Minibinder mutants against a nuclear transport factor 2 family protein

The target was a nuclear transport factor 2 family protein from Gammaproteobacteria.

Target sequence: MKLDPTVTPYNSLNPQYQQESAMNPPTGLEYLLELESIKSLKHRYIRCMTLSLWDELESLLTEDAYSAYSDGKYVFEGRAALMDFLRNQHGGEVPTSLGYWQVGMPEITLDSHSSARGLWGMYHYYLDKQNDQQLEMFCYYEDEYRKEDGTWRISRTGYQRVMEQSLERNGSFTLNVG

Starting binder sequence: GKLTPSQQRFLERVFARGTDALDLEDPGGDLLIYFATKNFLQNVLEKLDPEEDAEKVRRTREILAN

Predicted structure:
Amino acid sequence: MKLDPTVTPYNSLNPQYQQESAMNPPTGLEYLLELESIKSLKHRYIRCMTLSLWDELESLLTEDAYSAYSDGKYVFEGRAALMDFLRNQHGGEVPTSLGYWQVGMPEITLDSHSSARGLWGMYHYYLDKQNDQQLEMFCYYEDEYRKEDGTWRISRTGYQRVMEQSLERNGSFTLNVG
Amino acid sequence: GKLTPSQQRFLERVFARGTDALDLEDPGGDLLIYFATKNFLQNVLEKLDPEEDAEKVRRTREILAN
Repeated sequence: MKLDPTVTPYNSLNPQYQQESAMNPPTGLEYLLELESIKSLKHRYIRCMTLSLWDELESLLTEDAYSAYSDGKYVFEGRAALMDFLRNQHGGEVPTSLGYWQVGMPEITLDSHSSARGLWGMYHYYLDKQNDQQLEMFCYYEDEYRKEDGTWRISRTGYQRVMEQSLERNGSFTLNVG
Repeated sequence: GKLTPSQQRFLERVFARGTDALDLEDPGGDLLIYFATKNFLQNVLEKLDPEEDAEKVRRTREILAN
């Protein structure tokens, strides 16, 4: 799904109203620096997901962050709801599952100095030791970003699945962690 | 042991979905969410006291049986 551009045509009927550089997206070098900042944000989010760095991950989200999976079947409205899910997905202190996320191929659109959208390819490997399952998912993440007090944060995230599969492990695998 | 506040909040969110919490037959089903939720409920069930937490145990088992 492609995010709708939010660019509004110039309104010549209201010449005194100046929607200056704050409304227009950055250009030139500023554009490139903002693009790199947003890439860094997403890379940090993914690292935090993989390494279970939940306090740092929480700081990367807006308070009203919206997360939607499976075409809206699994929705987390607000940072707190999403963090409650993430903190509990691996069984607490003694992890019963592990995940690895790899993102790439970003297509990032800066809609203004404070708003942006991103499309990312993602590979997700998930190992559920308790249920003896190995999962793989290939998807495209559609993100929205908002700049708050000079810092980019994720304000919306969700994915469109290309494919997924699961395998029962049957005990023939060797697993080393760390 | 006792559930943490975060565990309790997430459990209540799962309870609000009821048996639909572990439904994979929807065309938009999500194996990650399904197994993460299943794993969480199984771990919660092992922490709950069958006598003191009887209703939570009953609801958790009901969802897992789906």

Every structure and every verdict on binding here came from computed predictions, not measurements.

The first mutant, G29Q, changed a binder loop glycine whose backbone hydrogen-bonded to target Arg161. It outperformed the starting design in silico and became the running best, the base for the next mutation. Gln29 lay against target Lys73 and hydrogen-bonded to Tyr74, so the gain probably came from reaching a surface that glycine, with no side chain, could not.

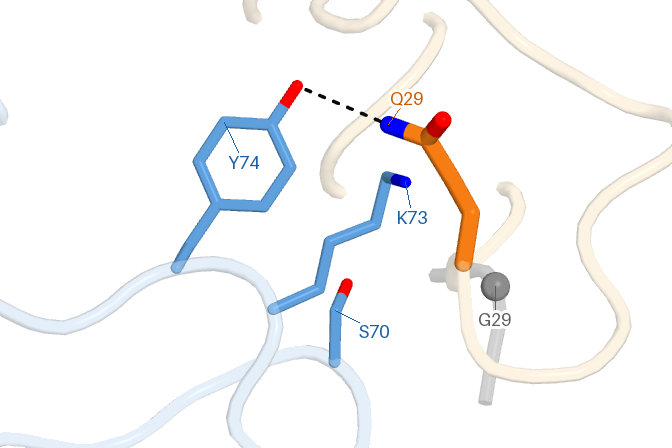
G29Q beside target Ser70, Lys73 and Tyr74, with the old residue in gray, the new side chain in orange and target residues in blue. Throughout, dashed lines are the polar contacts of just the one model drawn; the text goes by what most predictions agree on, which may be fewer bonds.

R17Q replaced an arginine in the binder's first helix that touched target Lys73 and Tyr74, hydrogen-bonding to the tyrosine but placing two positive charges close together. Predicted binding was about the same, and the mutation was dropped. Gln17 rested on Tyr74 alone; relief from charge repulsion may have offset the lost contacts.

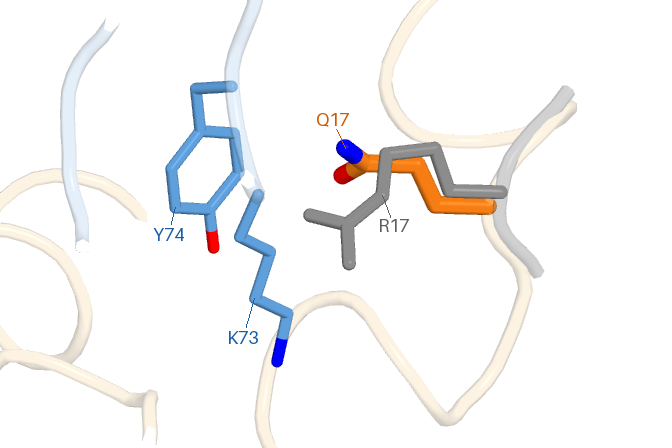
R17Q with target Lys73 and Tyr74.

In the binder's second helix, F35N removed a ring that lay against target Asn131, Gln133 and Leu135. This mutant underperformed the running best in silico and was set aside. Asn35 hydrogen-bonded to target Asp128 and Gln133, but those polar contacts apparently did not make up for losing the nonpolar one with Leu135.

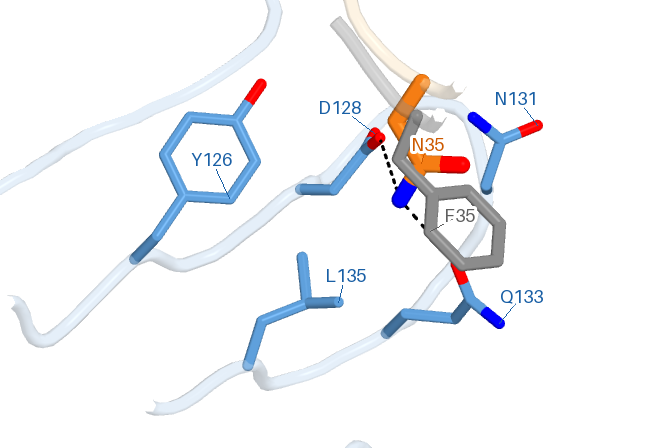
F35N among target Tyr126, Asp128, Asn131, Gln133 and Leu135.

R17M returned to the binder arginine beside target Lys73 and Tyr74. The mutation was predicted to boost binding and joined the running best. Met17 touched both residues without bringing a positive charge to the lysine. Since glutamine had also removed the charge, to no net benefit, methionine's flexible nonpolar chain probably contributed by fitting against the lysine's carbons and the tyrosine ring.

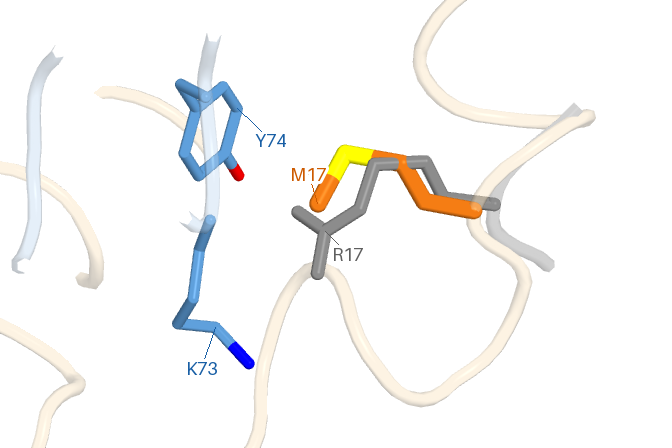
R17M with target Lys73 and Tyr74.

F40T shortened a residue of the binder's second helix that leaned on target Asn88. It was predicted to diminish binding, so Phe40 stayed. Thr40 still reached Asn88, but presumably covered less of it than the ring had. Binder Phe10 also lost contact with target Phe76 and Asn88, suggesting that the surrounding packing had loosened.

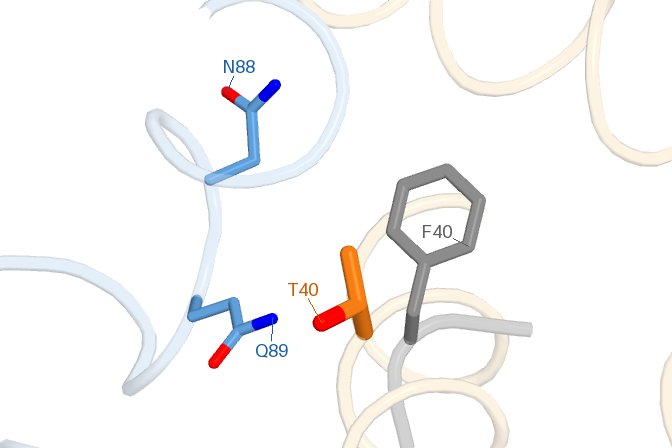
F40T near target Asn88 and Gln89.

The mutation F35T put threonine in place of the binder phenylalanine resting on target Asn131, Gln133 and Leu135. The mutant outperformed the running best in silico and replaced it. Thr35 sat against target Asp128 and Leu135, while binder Asn39 and Gln42 gained hydrogen bonds to target Asn131 and Gln130, respectively. Unlike asparagine, threonine has a methyl group, which may have preserved some nonpolar contact while its small size let the helix settle.

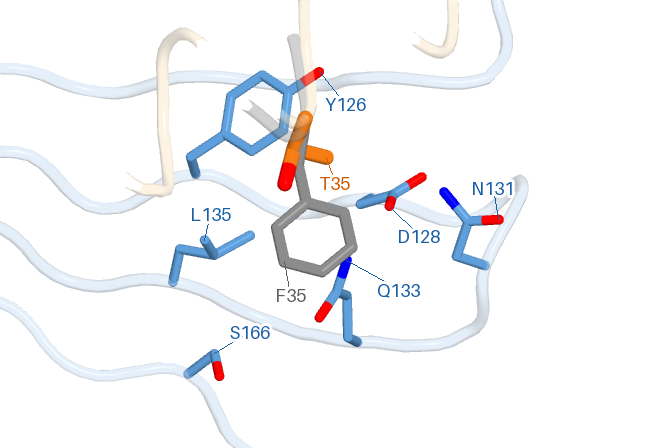
F35T among target Tyr126, Asp128, Asn131, Gln133, Leu135 and Ser166.

M17D introduced a negative charge where the binder's methionine touched target Lys73 and Tyr74. It underperformed by a wide margin in silico and was discarded. Asp17 made no lasting contact with the target, despite the opposite charge on Lys73. Aspartate was probably too short and too polar to stand in for the methionine's packing.

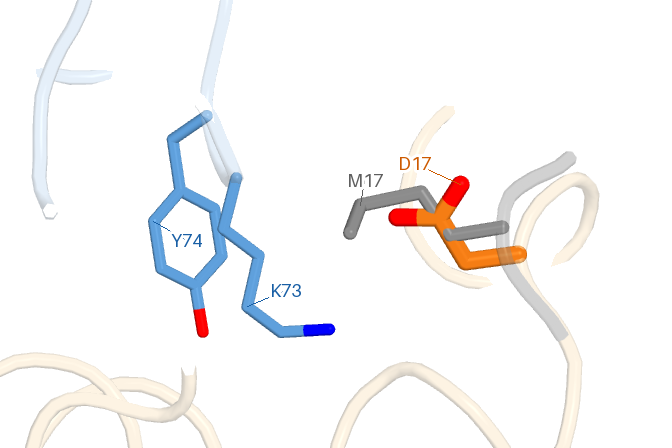
M17D with target Lys73 and Tyr74.

F10Y added a hydroxyl to a ring in the binder's first helix that nestled against target Phe76, Phe85 and Asn88. Predicted binding hardly moved, and Phe10 was retained. Tyr10 kept those contacts, touched target Asp84 and hydrogen-bonded to Gln89. The new bond may only have repaid the cost of taking the hydroxyl out of water.

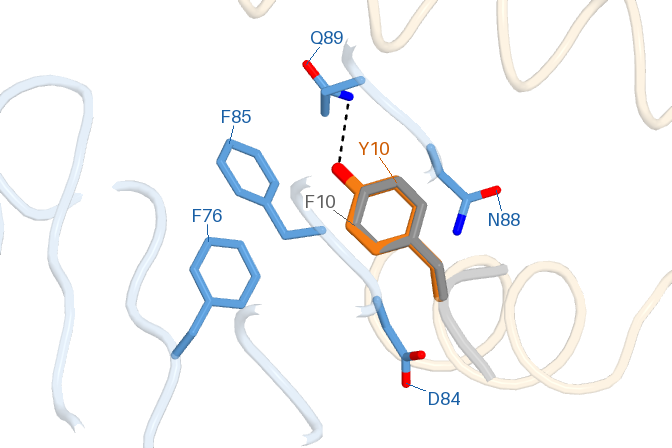
F10Y among target Phe76, Asp84, Phe85, Asn88 and Gln89.

Farther along the binder's second helix, N43Y replaced an asparagine that only grazed target Thr96 and Gln130. The mutant was level with the running best in silico and was not kept. Tyr43 merely brushed target Glu93, suggesting that the larger side chain found little to hold at this edge of the interface.

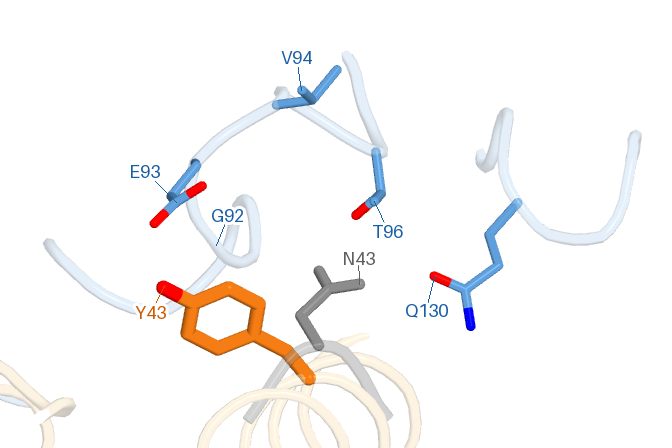
N43Y near target Gly92, Glu93, Val94, Thr96 and Gln130.

T35L placed a larger, wholly nonpolar side chain where binder Thr35 met target Asp128 and Leu135. This was predicted to diminish binding, and threonine remained. Leu35 contacted target Tyr126 and Leu135, but binder Thr37 lost its hydrogen bond to target Tyr74, and binder Asn39 no longer rested on target Gln130. With both leucine and phenylalanine trailing threonine, bulk here seemed to hinder the seating of the helix.

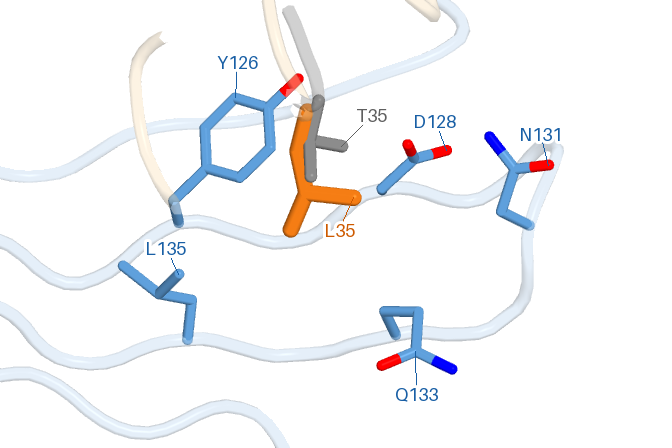
T35L among target Tyr126, Asp128, Asn131, Gln133 and Leu135.

In the binder's loop, Q29H exchanged the glutamine lying against target Lys73 for histidine. Predicted binding fell sharply, so Gln29 stayed. His29 still touched Lys73, although binder Asp30 lost contact with target Met137, and binder Thr35 with target Leu135. A rigid ring may have suited the loop poorly, but the contacts did not explain so large a drop.

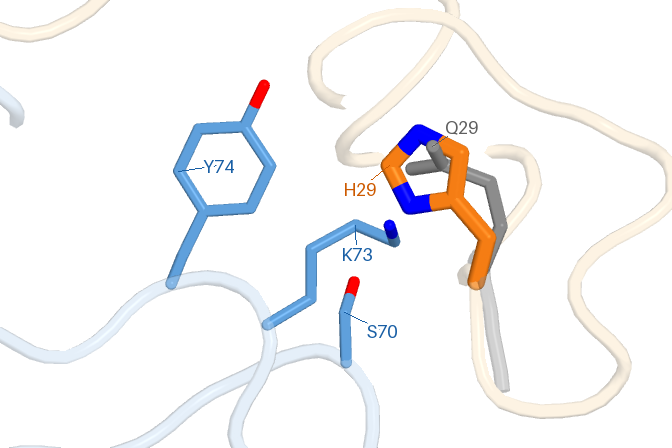
Q29H beside target Ser70, Lys73 and Tyr74.

P27E changed a binder loop proline whose backbone hydrogen-bonded to target Arg161. The mutation was neutral in silico and was left out. Glu27 made the same bond, consistent with a contact that depended on the main chain and not on the side chain.

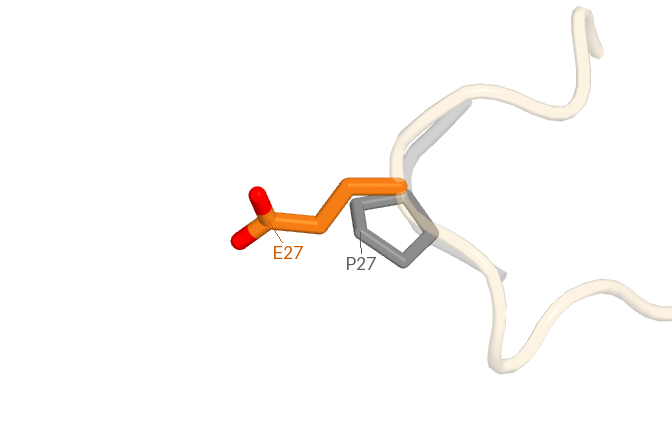
P27E, with no target residue close enough to be drawn.

R13Y replaced an arginine in the binder's first helix that touched target Phe76 and hydrogen-bonded to the backbone of Val75. Predicted to boost binding, it was carried into the running best. Tyr13 preserved both interactions and also lay against target Tyr74. Its ring probably suited the two aromatic neighbors, while its hydroxyl could still satisfy the backbone.

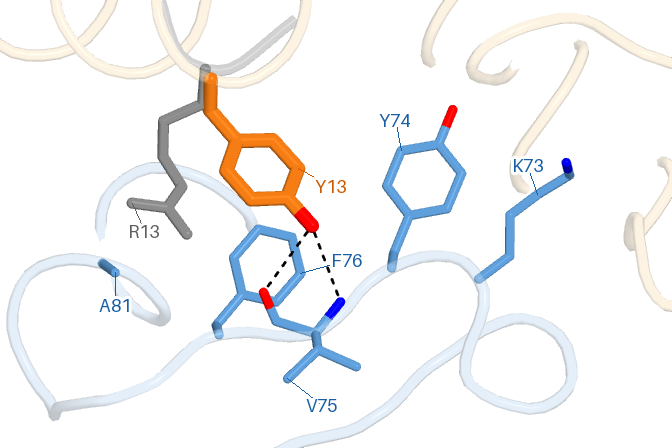
R13Y among target Lys73, Tyr74, Val75, Phe76 and Ala81.

M17Q put a polar side chain of similar length in place of the binder methionine on target Lys73 and Tyr74. The two designs performed about equally in silico, and Met17 remained. Gln17 touched Tyr74 and hydrogen-bonded to the backbone of Lys73, perhaps compensating for lost packing. Glutamine had earlier only matched arginine, so methionine's edge over it may have been small or dependent on the intervening mutations.

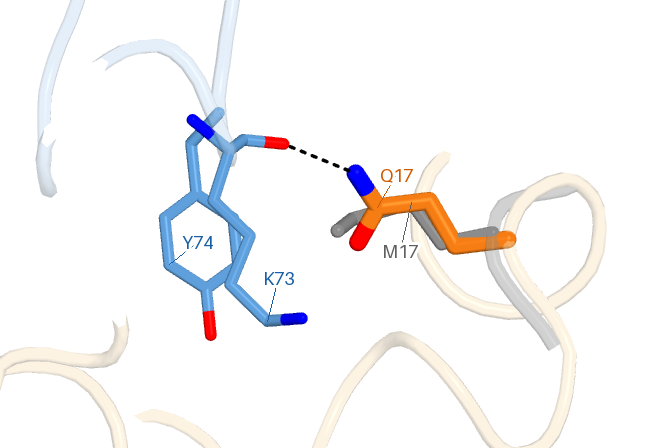
M17Q with target Lys73 and Tyr74.

Q8E added a negative charge at a position in the binder's first helix that had no persistent target contact. It left predicted binding essentially unchanged and was not adopted. Glu8 did not engage the target either, which likely explained the indifference.

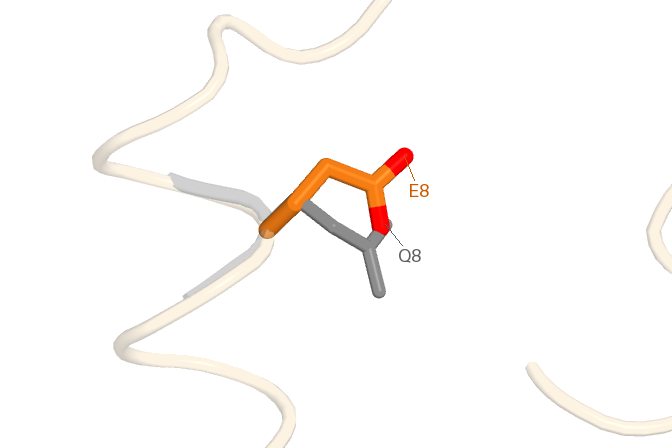
Q8E, with no target residue near enough to be drawn.

R9Y removed an arginine of the binder's first helix that lay against target Asp84 and formed a salt bridge with it. The mutant greatly underperformed the running best in silico and was rejected. Tyr9 touched target Ala81 and Asp84 but had no charge to pair with the aspartate, the likeliest cause of the drop. Binder Ser6 also lost its hydrogen bond to target Asn88, and binder Phe10 its contact with target Phe76.

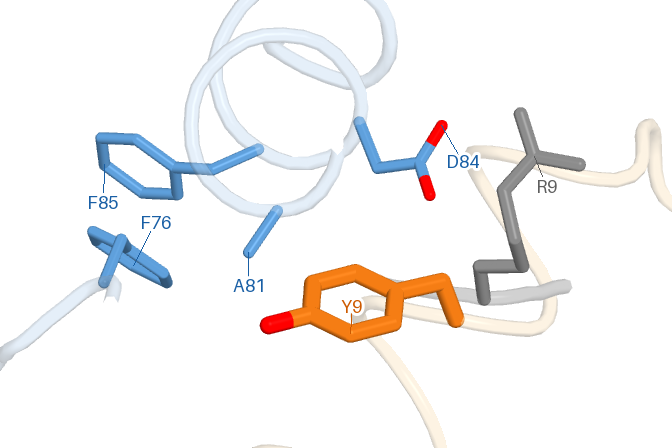
R9Y among target Phe76, Ala81, Asp84 and Phe85.

N43Y was tried again on the updated running best, in which binder Asn43 hydrogen-bonded to target Gln130. The prediction showed no appreciable change, and Asn43 stayed. Tyr43 rested on target Pro95 instead, apparently trading one peripheral contact for another of similar worth.

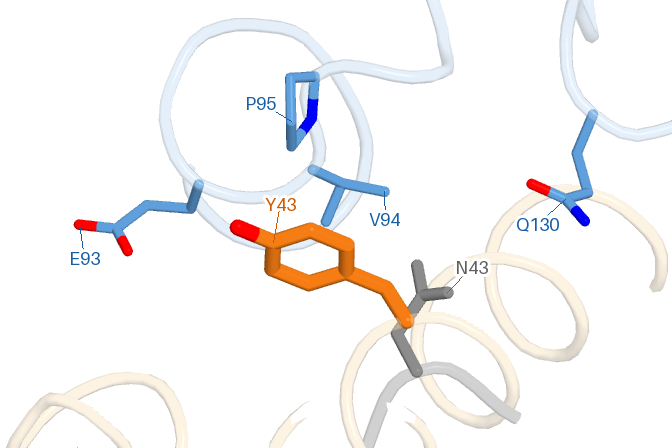
N43Y near target Glu93, Val94, Pro95 and Gln130.

The best design overall carried R13Y, R17M, G29Q and F35T. It far outperformed the starting design in silico, and its interface was predicted with confidence.

Final binder sequence: GKLTPSQQRFLEYVFAMGTDALDLEDPGQDLLIYTATKNFLQNVLEKLDPEEDAEKVRRTREILAN

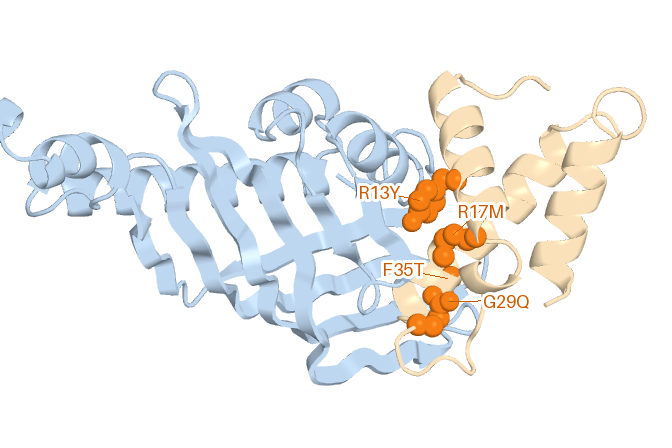
The whole final complex, with the target in pale blue, the binder in pale orange and the side chains that differ from the start as orange spheres.

Taken together, the predictions favored a binder that covered target Lys73, Tyr74 and Phe76, using tyrosine at binder position 13, glutamine at 29 and a long, uncharged side chain at 17 (methionine, or glutamine in the final design). They also favored arginine at binder position 9 to pair with target Asp84, aromatic rings at 10 and 40 near target Asn88, and a compact threonine at 35 beside target Asp128. Among binder residues that were never varied, Ser6 hydrogen-bonded to target Asp84 and Asn88, Asp30 formed a salt bridge with target Arg161, and Leu32 and Ile33 lay against the target's aromatic side chains. Binder positions 8, 27 and 43 tolerated the substitutions tried.

The changes to avoid, according to the predictions, were above all aspartate at binder position 17, histidine at 29 and trading the salt bridge at 9 for tyrosine. Threonine at 40 and asparagine or leucine at 35 were also disfavored.